# Fitting an antibody Fv to a colicin-like immunity protein

This site poses a problem of mixed chemistry. Its helices and loops put many carboxylates beside arginines, histidines and tyrosines, so a binder has to cover nonpolar surface without stranding charges away from water. The target is the self-protective colicin-like immunity protein from Paenibacillaceae. Every structure and binding effect here is computed, not measured.

Target sequence: MGERSPKDRLYWLLQLLKNNQINLSVFCDEFHITYDHDLEYDSLTAEEDKLFEELARTASRFSENADDHFMYPNVYTTSEEILKITSNIFNKLNIV

Starting Fv: VH: QVQLQESGPGLVKPSETLSLTCTVSGFPVNFFFMHWVRQAPGKGLEWLGVIYPRGSTTYNTPFTSRLTISVDTSKNQFSLKLSSVTAADTAVYYCARSEFKAFDHWGQGTLVTVSS VL: EIVLTQSPDFQSVTPKEKVTITCRASQSVGRNLHWYQQKPDQSPKLLIKHASELQSGIPSRFSGSGSGTDFTLTINSLEAEDAATYYCQQGKNSIYTFGQGTKLEIK

Numbering is sequential along each chain. Binder residues carry VH or VL, and all others belong to the target. Each variant is built on the running best, initially the starting Fv.

## The VH loops

P to L at VH position 53 replaces a CDR-H2 proline resting against target I33. It appears to have no effect on predicted binding, so proline stays. Leucine lies against H32 instead, plausibly an even trade.

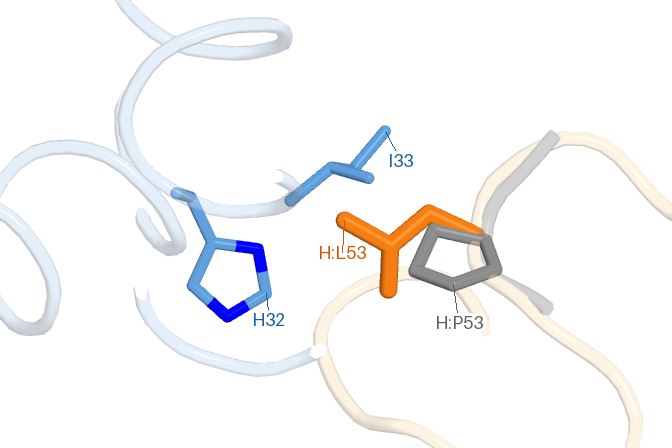
P to L at VH position 53 near H32 and I33, with the old side chain gray, the new one orange and target residues blue. Each close-up shows one of several predicted models, with close polar atoms joined by dashes; some don't hold up in repeat predictions, and the text doesn't count them.

G to D at VH position 26 alters a CDR-H1 residue that only grazes Y72 and V75. The variant is predicted to perform better than the running best and takes its place. Aspartate is just as peripheral, so its contacts don't explain the gain, although VH K101 now reaches Y41.

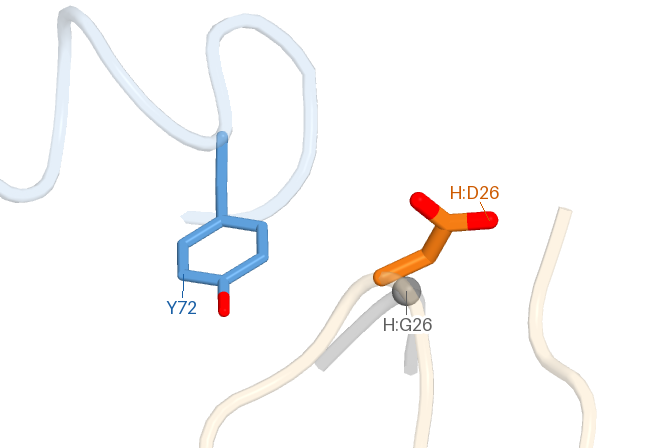
G to D at VH position 26, beside target Y72.

F to L at VH position 100 removes a CDR-H3 ring nestled among Y35, D36, E53, A56 and R57, at a residue whose backbone hydrogen-bonds to D36. Predicted binding weakens sharply, and phenylalanine stays. The variant cannot be placed reliably on the target, which suggests that the broad, flat ring is an anchor.

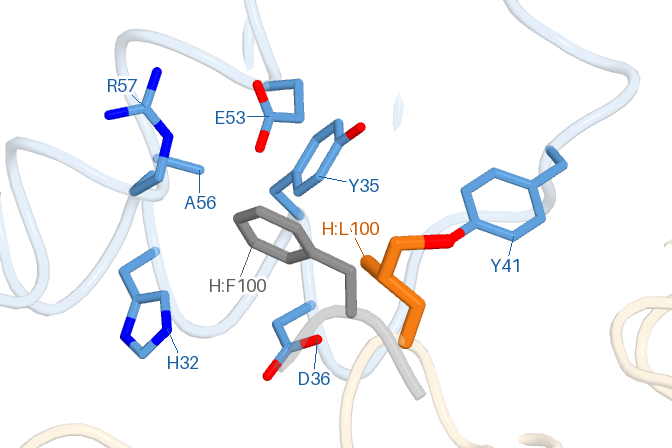
F to L at VH position 100, among target Y35, D36, E53, A56 and R57.

## Around the target's carboxylates and H37

R to K at VL position 31 shortens a CDR-L1 side chain that leans on Y41 and forms a salt bridge with D49. Applied to the running best, it is computed to be binding-neutral and is not kept. Lysine finds no lasting contact and VL K92 leaves E40, so these contacts may contribute little here.

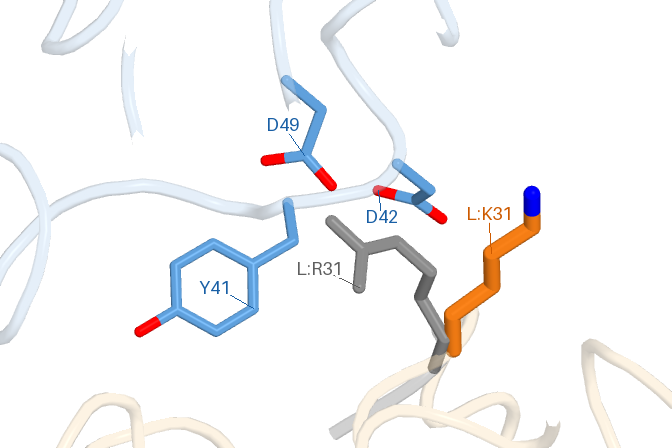
R to K at VL position 31, with target Y41, D42 and D49.

The next variant combines F to D at VH position 31 with K to R at VH position 101. The phenylalanine touches R61 and Y76, while the lysine lies along H37 and Y41 and hydrogen-bonds to the H37 backbone. According to the prediction, the pair makes the binder worse at holding the target, and both are dropped.

VH D31 hydrogen-bonds to Y76. VH R101 still meets both rings but bonds to the backbones of D36 and L39, and VH R54 loses its bridge to D29. Lost nonpolar contact at VH position 31 is a plausible cause, but neither replacement is tested alone.

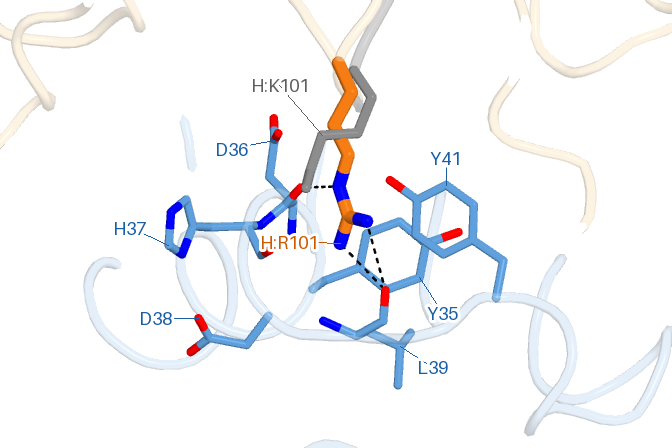
K to R at VH position 101, with target D36, H37, L39 and Y41.

R to M at VH position 54 removes a charge from a side chain that pairs with D29 and E30 and touches I33. This appears to leave predicted binding unchanged, and arginine stays. Methionine simply rests against D29. Salt bridges can cost nearly as much in lost hydration as they return, which may apply here.

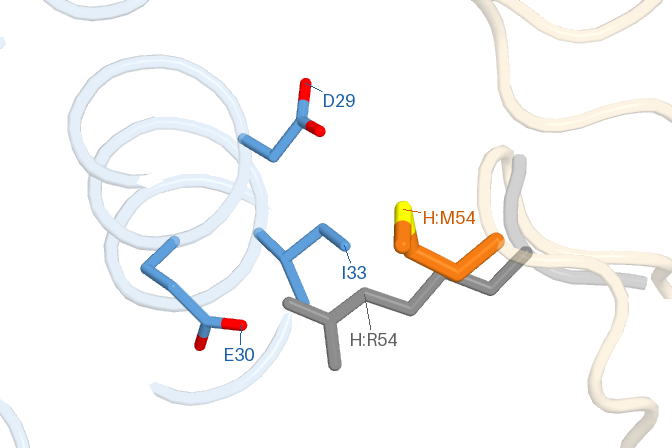
R to M at VH position 54, with target D29, E30 and I33.

Y to T at VH position 52 replaces a tyrosine that sits against H37 and hydrogen-bonds to it. In the model, this variant outperforms the running best and is carried forward. Threonine hardly reaches H37, but new hydrogen bonds join VH N76 to Y72 and VH K101 to the D36 backbone. The smaller residue may let the Fv settle more comfortably.

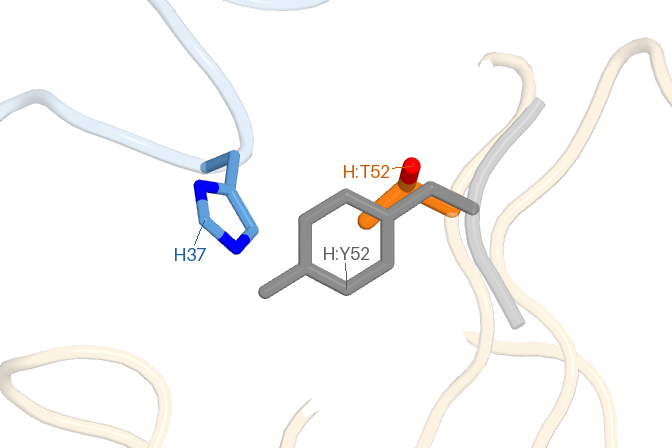
Y to T at VH position 52, beside target H37.

## CDR-H1 and the VL side

F to L at VH position 27 comes together with R to M at VL position 31. The phenylalanine only brushes Y72, and the arginine pairs with D49. With both replacements, modelled binding weakens, so neither is kept.

VH L27 and VH F31 now meet V75, while VL M31 merely skims D42. The D49 bridge is gone, as are the contact of VH F32 with R61 and the bond from VH N76 to Y72. Lysine lost the same bridge without a predicted penalty, so that loss alone is an unconvincing explanation.

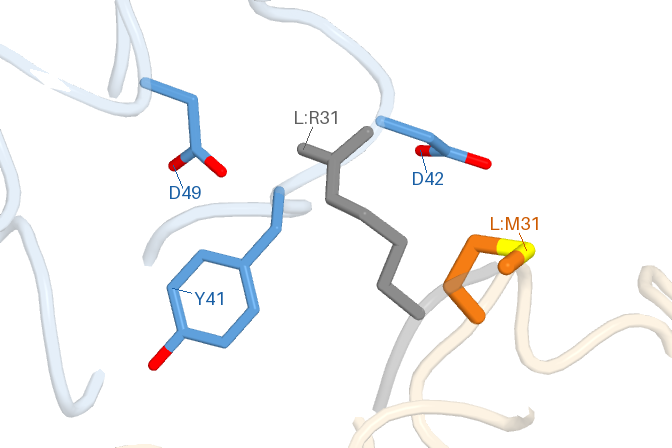
R to M at VL position 31, with target Y41, D42 and D49.

Another variant joins F to I at VH position 31 with K to R at VL position 92, where the old residues touch Y76 and E40, respectively. Applied to the running best, the pair is predicted to favor binding, and both are kept.

VH I31 lies against R61. In CDR-L3, VL R92 adds a salt bridge to its E40 contact, and the VL N93 backbone also hydrogen-bonds to E40. The bond from VH N76 to Y72 disappears. A better nonpolar fit or better charge pairing could be responsible, and this variant cannot separate them.

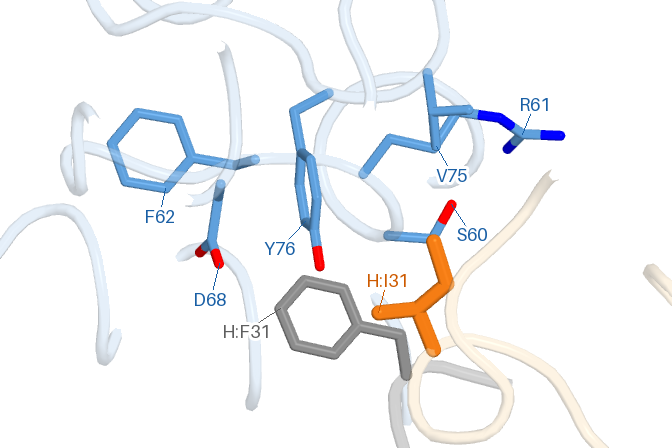
F to I at VH position 31, with target S60, R61, V75 and Y76.

## The helical surfaces at I33 and R61

R to Y at VH position 54 exchanges the arginine that bridges D29 and E30 and touches I33 for an aromatic. The binder is predicted to hold the target no better or worse, so arginine stays. Tyrosine covers D29, H32 and I33 and hydrogen-bonds to H32. However, VH I31 leaves R61 and VH P53 leaves I33, perhaps cancelling any benefit.

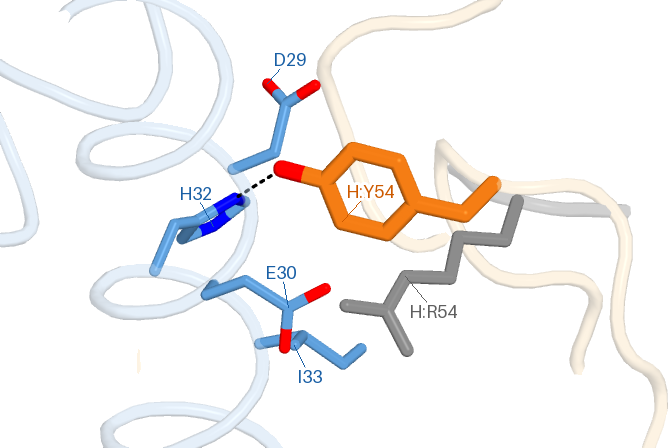
R to Y at VH position 54, with target D29, E30, H32 and I33.

F to L at VH position 32 removes a ring that rests on R61. This appears to improve computed binding, and the variant becomes the running best. Leucine makes only glancing contact with H32, S60 and R61. Relief of crowding is possible, but the contacts don't establish a reason.

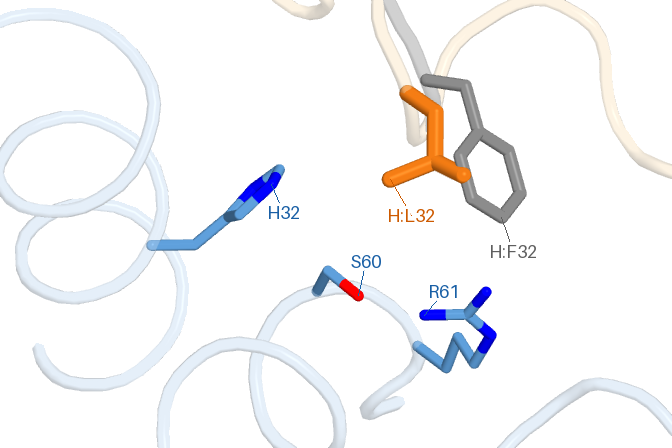
F to L at VH position 32, with target H32, S60 and R61.

R to K at VH position 54 keeps the charge where arginine meets D29, E30 and I33. The variant is modelled on par with the running best and is set aside. Lysine retains only the E30 bridge, further suggesting that no particular contact here is essential.

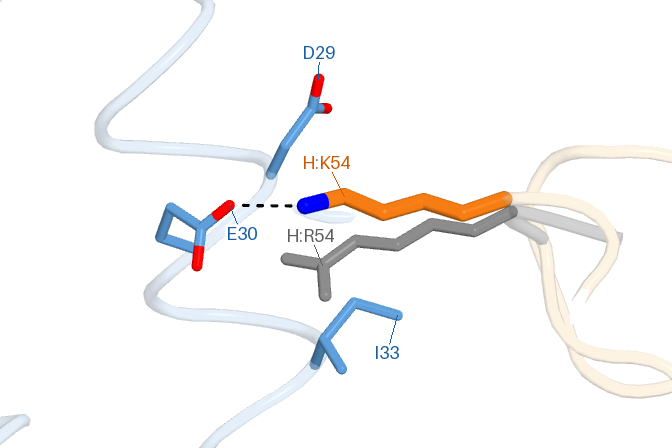
R to K at VH position 54, with target D29, E30 and I33.

## The target loops at Y72 and E40

D to E at VH position 26 lengthens the acid at the fringe of Y72 and V75. Predicted binding holds steady, and aspartate stays. Glutamate remains marginal, and VH K101 loses its bond to the D36 backbone, apparently at little cost.

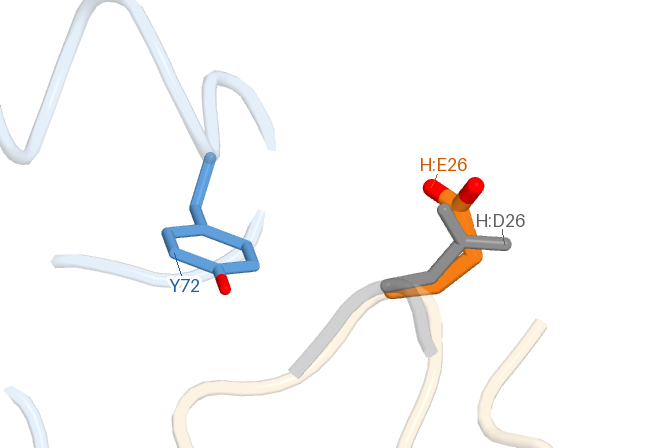
D to E at VH position 26, beside target Y72.

I to V at VH position 31 trims a side chain that now contacts both R61 and Y76. The replacement is binding-neutral in the model and is not adopted. Valine keeps both contacts, so the extra carbon seems dispensable.

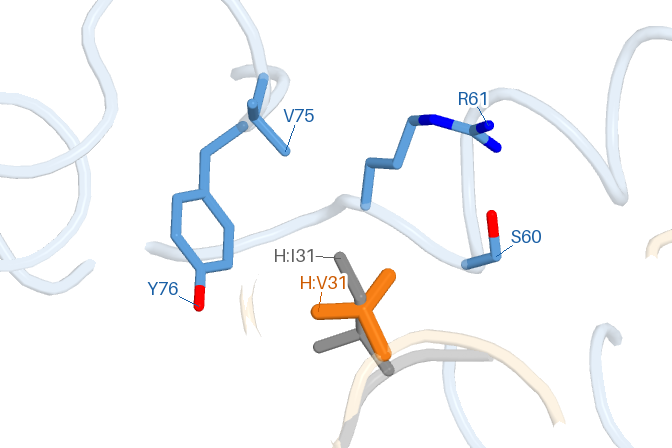
I to V at VH position 31, with target S60, R61, V75 and Y76.

D to M at VH position 26 removes the charge from the residue skirting Y72 and V75. According to the prediction, the binder holds the target about equally well, and aspartate stays. Methionine is similarly remote, so the earlier gain probably owes more to replacing flexible glycine than to adding charge.

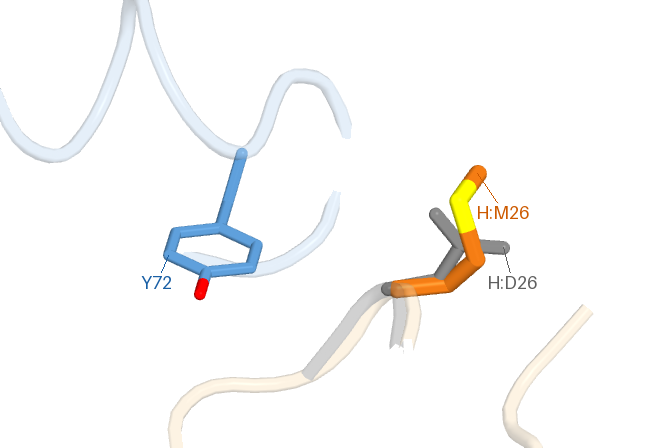
D to M at VH position 26, beside target Y72.

R to K at VL position 92 reverts an arginine that now lies against E40 and forms salt bridges with E40 and D42. This appears not to affect predicted binding, and arginine is retained. Lysine scarcely reaches E40, and the VL N93 bond is lost. That hints that VH position 31 drove the earlier paired gain, though the background has since changed.

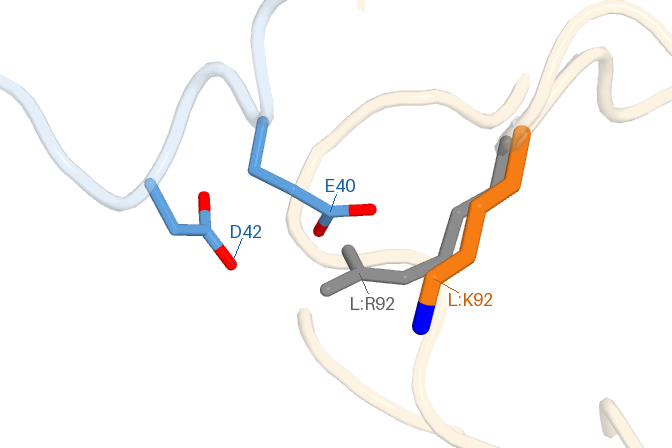
R to K at VL position 92, with target E40 and D42.

## The whole interface

The overall best carries VH D26, VH I31, VH L32, VH T52 and VL R92, and is predicted to bind far better than the starting Fv.

Final sequence: VH: QVQLQESGPGLVKPSETLSLTCTVSDFPVNILFMHWVRQAPGKGLEWLGVITPRGSTTYNTPFTSRLTISVDTSKNQFSLKLSSVTAADTAVYYCARSEFKAFDHWGQGTLVTVSS VL: EIVLTQSPDFQSVTPKEKVTITCRASQSVGRNLHWYQQKPDQSPKLLIKHASELQSGIPSRFSGSGSGTDFTLTINSLEAEDAATYYCQQGRNSIYTFGQGTKLEIK

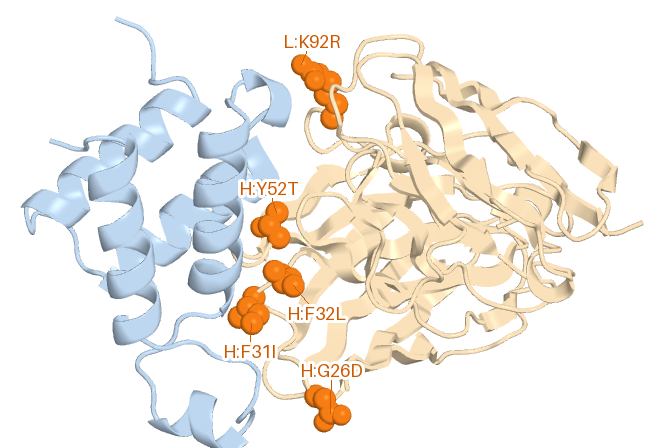
The final complex, with the target pale blue, the binder pale orange and side chains that differ from the start as orange spheres.

Above all, the predictions favor keeping the ring of VH F100 among Y35, D36, E53, A56 and R57. Around it, VH F33 covers I33, D36 and H37, VH K101 meets H37 and Y41, VH E99 pairs with R61, and VH P28 rests on Y72, V75 and Y76. None of these four supporting residues is varied alone.

Elsewhere, the predictions favor smaller side chains over the starting aromatics: threonine at VH position 52, leucine at VH position 32, and probably isoleucine or valine at VH position 31. Aspartate, glutamate and methionine serve about equally in place of glycine at VH position 26. Individual salt bridges seem to matter less, since VH position 54 accepts methionine, tyrosine or lysine, and VL positions 31 and 92 accept either arginine or lysine.

The clearest thing to avoid is leucine at VH position 100. The predictions also disfavor VH D31 with VH R101, and VH L27 with VL M31, though that evidence applies only to the pairs.